Engineer: The target is a DUF3006 domain-containing protein from Rossellomorea: MNSGKYTVDQIENGIALLLWREEEEVRKELPVSMFPFKVKEGDIIKVINSGGELKFTQLKEETEAARKKADDLLNKLINKNK

The starting antibody Fv is: VH: EVQLVESGGGLVQPGGSLRLSCAASGFTIYLDTIHWVRQAPGKGLEWVASIMPSLDVTSYADSVKGRFTISADTSKNTAYLQMNSLRAEDTAVYYCARQEFPGTDIPGLSRYYWGQGTLVTVSS VL: DIQMTQSPSSLSASVGDRVTITCRASQSTNKGVAWYQQKPGKAPKLLIYSTSNLQSGVPSRFSGSRSGTDFTLTISSLQPEDFATYYCQQEGLFRLTFGQGTKVEIK

Folding the sequences together gives this model.
């Protein structure tokens, strides 16, 4: 598993699908109970892999920024179609 | 029924090699962590190696790094431990253990299931 | 790496005694602890997972607790079948750490 930032793309039946933000073709699946924190769809997670020792960190500020950017784009599209 | 069956143990000379198998049934190993844990005669439990196939992550104890290789074949639902350059101190019963991550959102929750073990004896 | 220091290494007790076994983590941790019972020639049997959760089929006389870096297994009233070796294990994702074991013997 490559170190870097991942987006929690989908959670289904307690299984998270992670997309590697450097290259979104790289996908990883893991049970949500493996995280040391609660996760939800759209969260951005940092993974550090040190020789098989994984550390998960929640990137709250980047998650909020990504959600705001997505909300702003949606609002622009809605207003254009009025 | 969750079941883990180790095989491939035996008597081997120092410097030799063995491959252990851990055949799993009643669950699919893809989303689990599979561990090898050994116990030398009259001694405690010692973690050896781990694999999680879905994340493509392997991990090794310092005592076996460079000599042992953990792998998995998800199509056969089996984990393996390739042991090279064996030493007398590698003599032990080798257990495979499943670490299950339940489908709840409780952080860090896991449960463990053990096989019956396979004996490896490294002796001149 | 976190080390688990288990104490005592052995103890002698009588049927009906309250038995307490402790594991100390070398560092503060958010990870839970599993407790195992092992009898000679057998695989370890899970008693407690995630510090305080009783495994299905394990008698309620077994309990687990935590205070800071100290994790405790308690047997409230020792039974003849409880004479065995007990191990603590720090729960990890891709690494497990075991205590050295505690042998519980008949007095």
């Amino acid at each position: 598993m490559n170190s870097g930032k991942y987006t929690v793309d989908q959670i289904e039946n307690g299984i998270a699908l992670l997309l590697w933000r450097e290259e979104e073709e790289v996908r990883k699946e893991l049970p949500v109970s493996m995280f040391p924190f609660k996760v939800k769809e759209g969260d951005i997670i940092k993974v550090i892999n040190s020789g098989g020792e994984l550390k998960f960190t929640q990137l709250k500020e980047e998650t909020e920024a990504a959600r705001k950017k997505a909300d702003d784009l949606l609002n622009k599209l809605i207003n254009k179609n009025k | 029924e969750v079941q883990l069956v180790e095989s491939g143990g035996g008597l081997v000379q120092p410097g030799g090699s063995l491959r252990l198998s851990c055949a799993a049934s009643g669950f699919t190993i893809y989303l689990d962590t599979i561990h090898w844990v050994r116990q030398a005669p009259g001694k405690g439990l010692e973690w050896v190696a781990s694999i999680m196939p879905s994340l493509d992550v392997t991990s090794y104890a310092d005592s076996v790094k460079g000599r042992f290789t953990i792998s998995a074949d998800t199509s056969k639902n089996t984990a393996y431990l390739q042991m090279n350059s064996l030493r007398a101190e590698d003599t032990a019963v080798y257990y495979c253990a499943r670490q299950e991550f339940p489908g709840t959102d409780i952080p860090g929750l896991s449960r463990y299931y053990w096989g019956q073990g396979t004996l490896v004896t490294v002796s001149s | 790496d976190i080390q688990m220091t288990q104490s005592p290494s052995s103890l002698s007790a009588s049927v009906g005694d309250r038995v307490t076994i402790t594991c100390r983590a070398s560092q503060s941790t958010n990870k839970g602890v599993a407790w195992y019972q092992q009898k000679p020639g057998k695989a370890p049997k899970l008693l407690i997972y995630s510090t305080s959760n009783l495994q299905s089929g394990v008698p309620s006389r077994f309990s687990g607790s935590r205070s800071g870096t100290d994790f405790t297994l308690t047997i409230s009233s020792l039974q003849p079948e409880d004479f065995a070796t007990y191990y603590c294990q720090q729960e990890g994702l891709f690494r497990l750490t075991f205590g050295q074991g505690t042998k519980v013997e008949i007095k």

How does it sit?

Analyst: Structures and binding effects here are all computed predictions, not measurements. Numbering is sequential along each chain; H: marks heavy, L: light, and unprefixed residues are the target's. Met34 is surrounded by H:Met52, H:Phe101, L:Leu93 and L:Phe94. CDR-H1 and CDR-H2 meet the strand around Glu29, while CDR-H3 runs from Pro31 to Lys38.

Engineer: What about H:Phe101 to Ile with L:Phe94 to Tyr?

Analyst: The mutant is far less likely to bind, by the model. Both phenylalanines pack against Met34, and afterwards no reliable pose emerges. Removing one ring and adding a hydroxyl to the other may disturb this hydrophobic cluster.

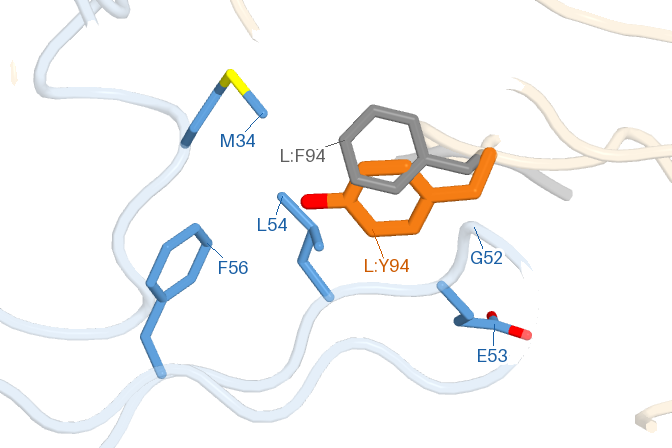
L:Phe94 to Tyr near Met34 and Leu54, with the old side chain gray, the new orange and target residues blue. In every panel, a dashed line is a polar contact in that particular model; the text goes by what most predictions agree on, which may be fewer bonds.

Engineer: H:Gly103 to Ile and H:Tyr112 to Phe?

Analyst: Predicted binding becomes more likely, making this the running best. H:Ile103 only grazes Asn13 and Gly14, and H:112 has no stable contact either way. However, H:Leu55 gains packing on Met34 and H:Leu109 a backbone hydrogen bond to Ser33, so CDR-H3 may settle better.

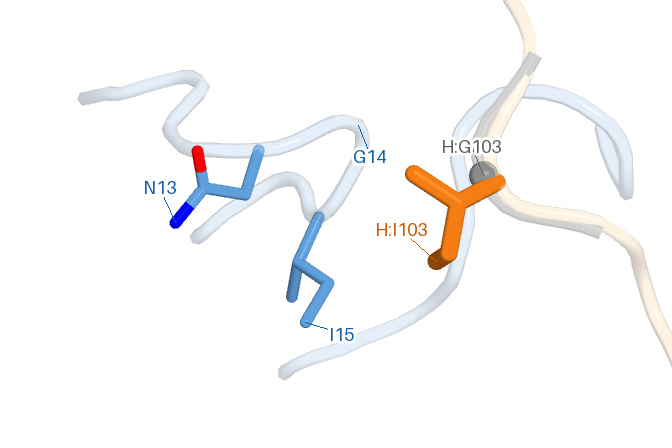
H:Gly103 to Ile beside Asn13, Gly14 and Ile15.

Engineer: H:Ser54 to Asp with H:Pro102 to Gln?

Analyst: The model makes binding far less likely. The original residues hydrogen-bond to Glu29 and Ser33. In a different pose, H:Asp54 forms salt bridges with Lys5 and Arg21, and H:Gln102 reaches Lys46, apparently without compensating.

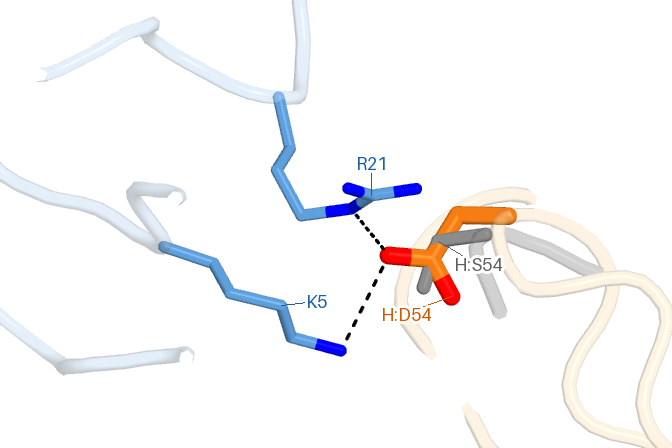
H:Ser54 to Asp with Lys5 and Arg21, the designs superimposed.

Engineer: H:Ser54 to Ile and H:Asp105 to Gly?

Analyst: This pair is far less likely to bind, with no dependable modeled pose. Isoleucine lacks serine's hydroxyl for the Glu29 backbone, and glycine cannot keep aspartate's salt bridge with Lys38. Either loss could matter.

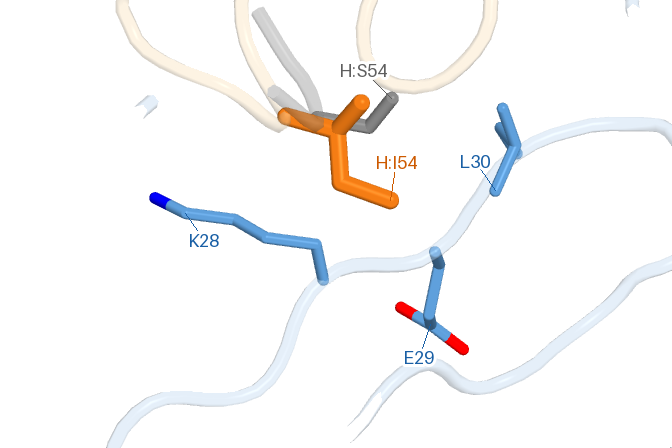
H:Ser54 to Ile overlaid beside Lys28, Glu29 and Leu30.

Engineer: H:Tyr30 to Arg with H:Asp105 to Pro?

Analyst: The predicted chance of binding drops steeply, and placement becomes uncertain. Tyrosine's hydrogen bond to Glu29 goes, along with the Lys38 salt bridge. Arginine could in principle pair with Glu29, but proline may also distort CDR-H3.

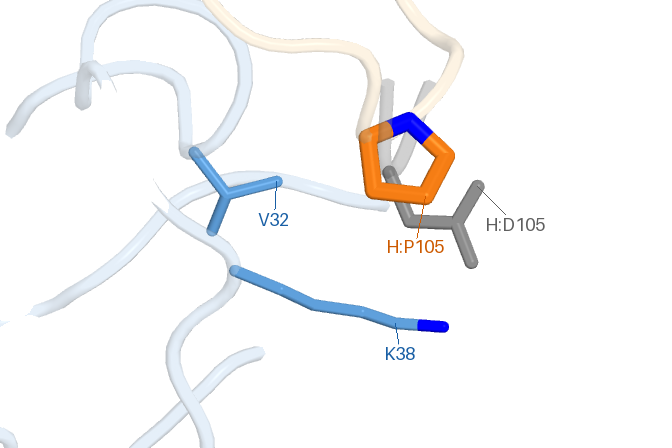
H:Asp105 to Pro overlaid near Val32 and Lys38.

Engineer: H:Leu31 to Met and H:Leu55 to Ile?

Analyst: By the model, binding is much less likely, with no settled pose. H:Leu31 packs on Ile15, Glu29 and Pro31; H:Leu55 on Met1, Lys28, Leu30 and Met34. Both replacements stay hydrophobic, suggesting that shape matters in at least one spot.

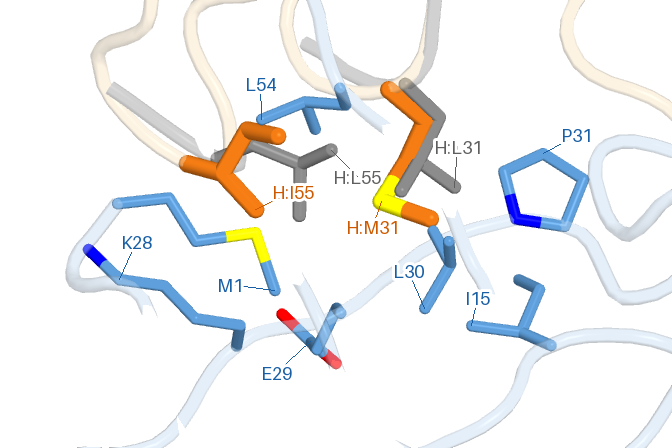
H:Leu31 to Met and H:Leu55 to Ile overlaid near Met1, Ile15 and Leu30.

Engineer: H:Ser59 to Ala with L:Leu93 to Glu?

Analyst: That mutant is predicted to be far less likely to bind and finds no firm position. The serine rests on Gly52, the leucine on Met34 and Phe56. A carboxylate against those nonpolar side chains is plausibly costly.

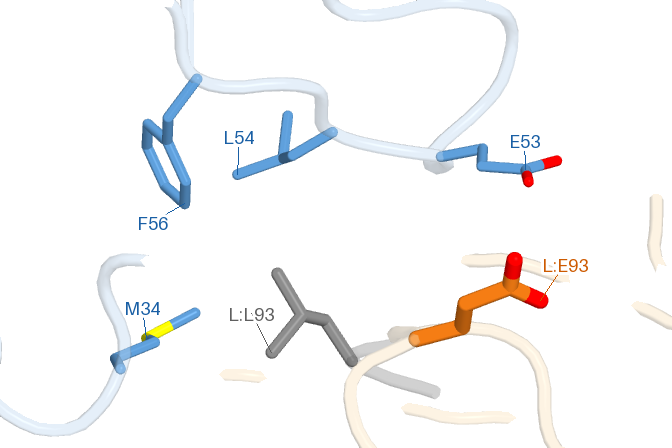
L:Leu93 to Glu overlaid near Met34 and Phe56.

Engineer: H:Leu55 to Tyr and L:Asn30 to Val?

Analyst: Binding looks far less likely in the model, which cannot place the Fv reliably. The asparagine only brushes Pro36, so the likelier cause is tyrosine crowding leucine's space between Met1 and Leu30.

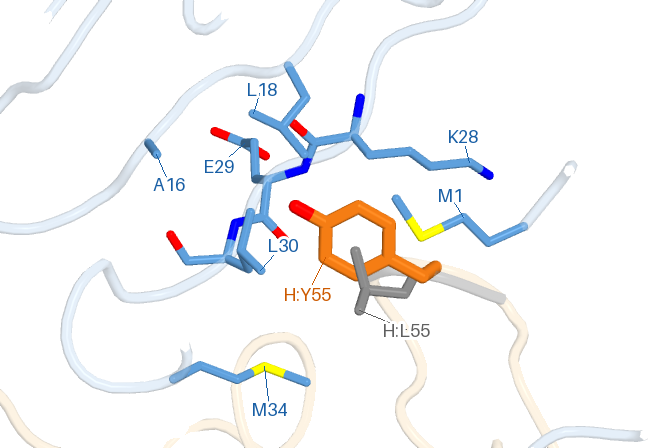
H:Leu55 to Tyr overlaid near Met1, Leu30 and Met34.

Engineer: H:Thr58 to Val with H:Pro107 to Val?

Analyst: The prediction is much less likely binding, without a trustworthy pose. The threonine skims Gly51 and Gly52, whereas proline lies against Pro36, Phe37 and Lys38. Its ring may supply both packing and loop rigidity.

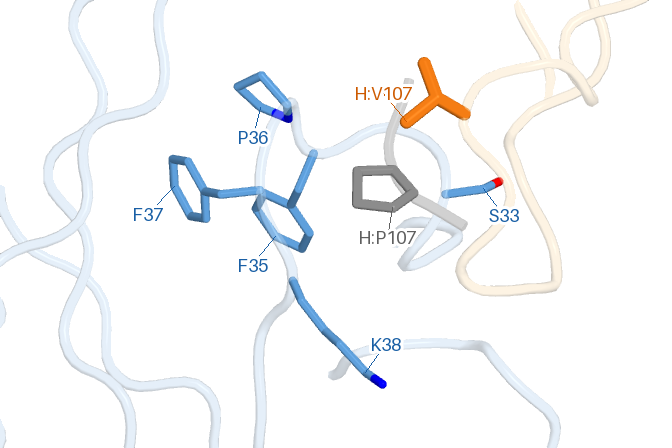
H:Pro107 to Val overlaid beside Pro36, Phe37 and Lys38.

Engineer: H:Thr33 to Val and L:Arg95 to Ile?

Analyst: This one is more likely to bind, by the model, and becomes the running best. Arginine scarcely reaches Glu53, but isoleucine packs against it, perhaps using glutamate's nonpolar stem. H:33 makes no lasting contact either way. The H:Asp105 salt bridge disappears, so it seems dispensable.

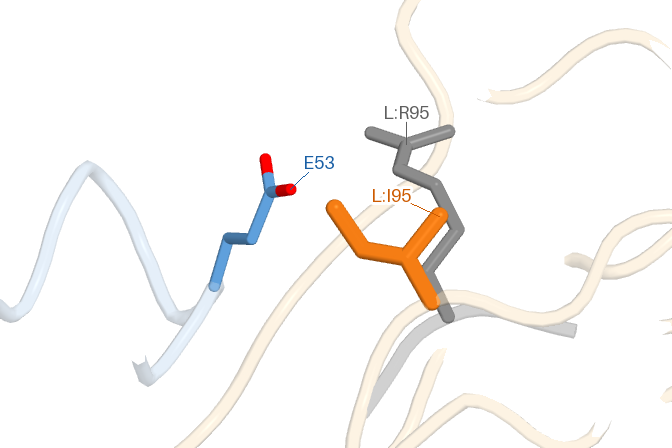
L:Arg95 to Ile beside Glu53.

Engineer: H:Pro107 to Ala with L:Phe94 to Ile?

Analyst: Modeled binding is far less likely, and the pose is unresolved. Alanine offers the Pro36 loop less surface than proline, while isoleucine removes the ring touching Met34 and Leu54. This pair cannot separate those effects.

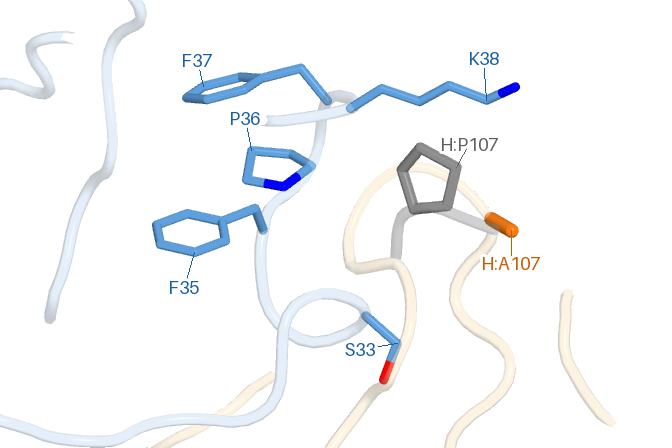
H:Pro107 to Ala overlaid beside Pro36, Phe37 and Lys38.

Engineer: H:Arg111 to Ser and L:Asn30 to Asp?

Analyst: The model finds binding more likely, so both enter the running best. H:111 has no persistent target contact before or after, and L:30 loses its faint touch on Pro36. The contacts don't explain the gain.

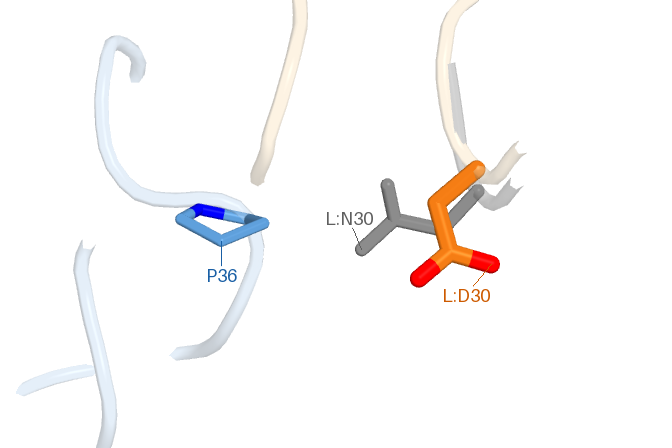
L:Asn30 to Asp near Pro36.

Engineer: H:Leu31 to His with H:Gly108 to Ile?

Analyst: These make binding far less likely in the prediction, leaving no credible pose. Histidine brings polarity against Ile15 and Pro31. The glycine's backbone hydrogen-bonds to Ser33 and Phe35, a close approach that a side chain could obstruct.

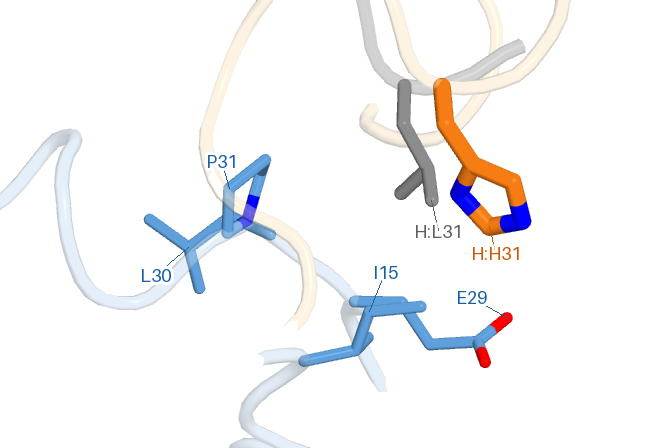
H:Leu31 to His overlaid near Ile15, Glu29 and Pro31.

Engineer: H:Leu55 to Asn and H:Thr104 to Glu?

Analyst: The computed likelihood of binding falls sharply, with no clear placement. The threonine only skirts Val32 and Ser33, so suspicion falls on polar asparagine replacing leucine among Met1, Leu30 and Met34.

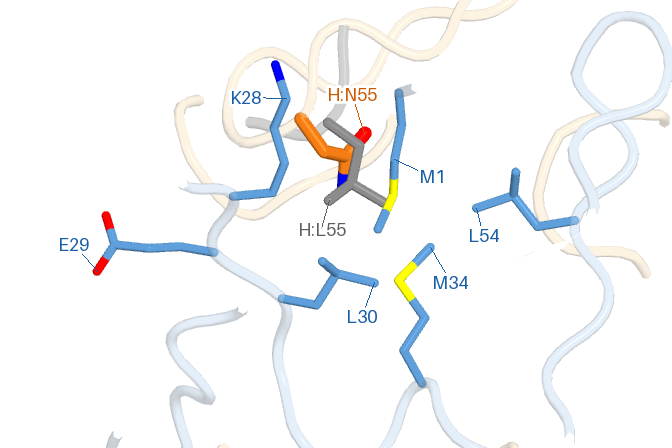
H:Leu55 to Asn near Met1, Leu30 and Met34.

Engineer: H:Ser54 to Tyr with H:Gly108 to Ala?

Analyst: The result is far less likely to bind, by the model, and lacks a convincing pose. Both small residues hydrogen-bond to target backbone, serine at Glu29 and glycine at Ser33 and Phe35. Added bulk could push either contact apart.

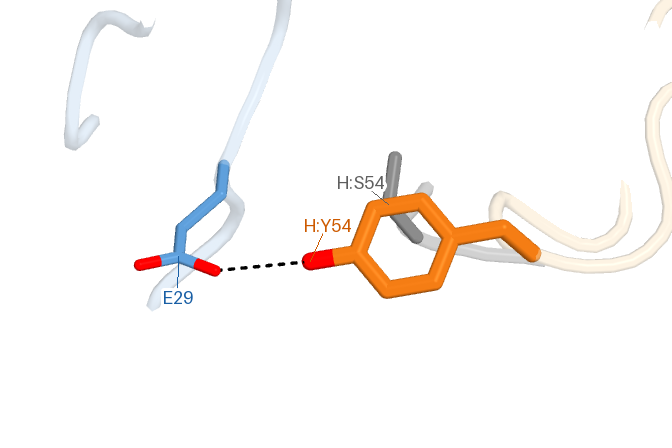
H:Ser54 to Tyr beside Glu29.

Engineer: H:Thr58 to Phe and L:Phe94 to Ile?

Analyst: Predicted binding is about as likely as before, so the running best stands. H:58 still just grazes Gly52. L:Ile94 leaves Met34, packs on Gly52, Glu53 and Leu54, and makes a backbone hydrogen bond with Glu53. H:Ser59 gains a bond to Gly51, while H:Met52 loses Leu30. This tolerance points to H:Pro107 to Ala as the earlier problem.

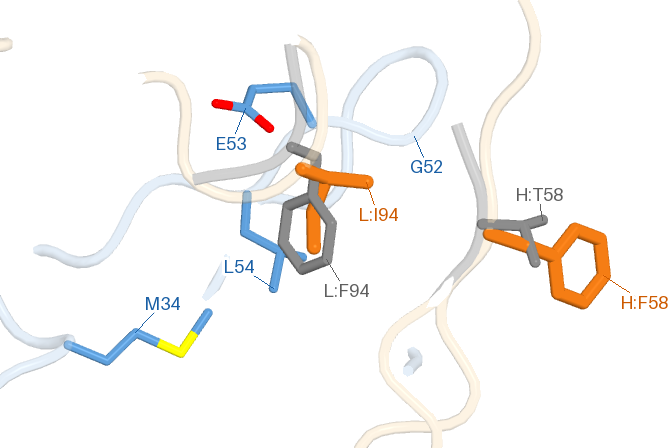
L:Phe94 to Ile and H:Thr58 to Phe near Met34, Gly52 and Leu54.

Engineer: H:Ser59 to Ala with H:Thr104 to Val?

Analyst: The model sees essentially no change, and neither is kept. Alanine still rests on Gly52, and valine, like threonine, brushes Val32 and Ser33. H:Asp105 gains packing on Val32 and Lys38, while H:Leu109 loses its Ser33 bond. Alanine's tolerance here implicates L:Leu93 to Glu in their earlier pairing.

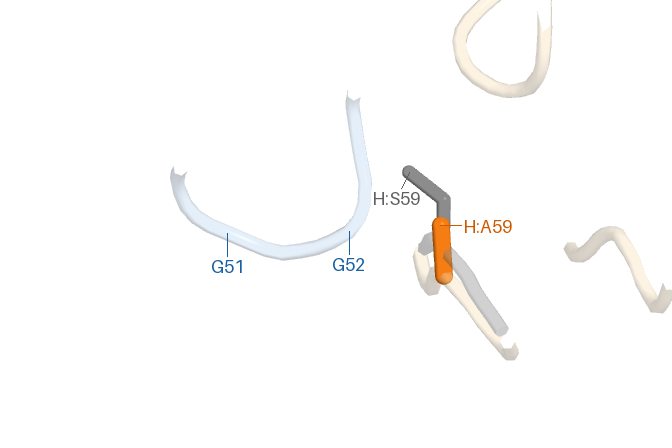
H:Ser59 to Ala beside Gly51 and Gly52.

Engineer: Which design is best overall?

Analyst: The one carrying H:Thr33 to Val, H:Gly103 to Ile, H:Arg111 to Ser, H:Tyr112 to Phe, L:Asn30 to Asp and L:Arg95 to Ile. By the model, it is far more likely to bind than the start, with a confidently placed interface.

Its sequence is: VH: EVQLVESGGGLVQPGGSLRLSCAASGFTIYLDVIHWVRQAPGKGLEWVASIMPSLDVTSYADSVKGRFTISADTSKNTAYLQMNSLRAEDTAVYYCARQEFPITDIPGLSSFYWGQGTLVTVSS VL: DIQMTQSPSSLSASVGDRVTITCRASQSTDKGVAWYQQKPGKAPKLLIYSTSNLQSGVPSRFSGSRSGTDFTLTISSLQPEDFATYYCQQEGLFILTFGQGTKVEIK

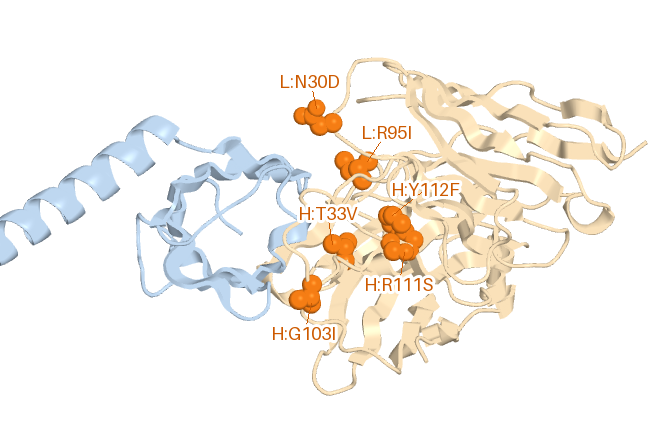
The final complex, target pale blue and binder pale orange, with changed side chains as orange spheres.

Engineer: What does this target want from a binder?

Analyst: The predictions favor hydrophobic cover around Met34 from H:Met52, H:Leu55, H:Phe101 and L:Leu93, with phenylalanine or isoleucine at L:94, and H:Leu31 against Ile15 and Pro31. They favor hydrogen bonds to Glu29 from H:Tyr30 and small H:Ser54, and backbone pairing with Met1 and Ser33. In CDR-H3, they favor rigid H:Pro107 against the Pro36 loop and glycine at H:108. Glu53 takes packing from L:Ile95 and a salt bridge from L:Lys31.

Gains come from peripheral positions, though paired replacements leave individual credit uncertain. The predictions argue against polar or charged groups in the hydrophobic patches, reshaping H:Leu55, replacing H:Pro107, and adding bulk at H:54 or H:108.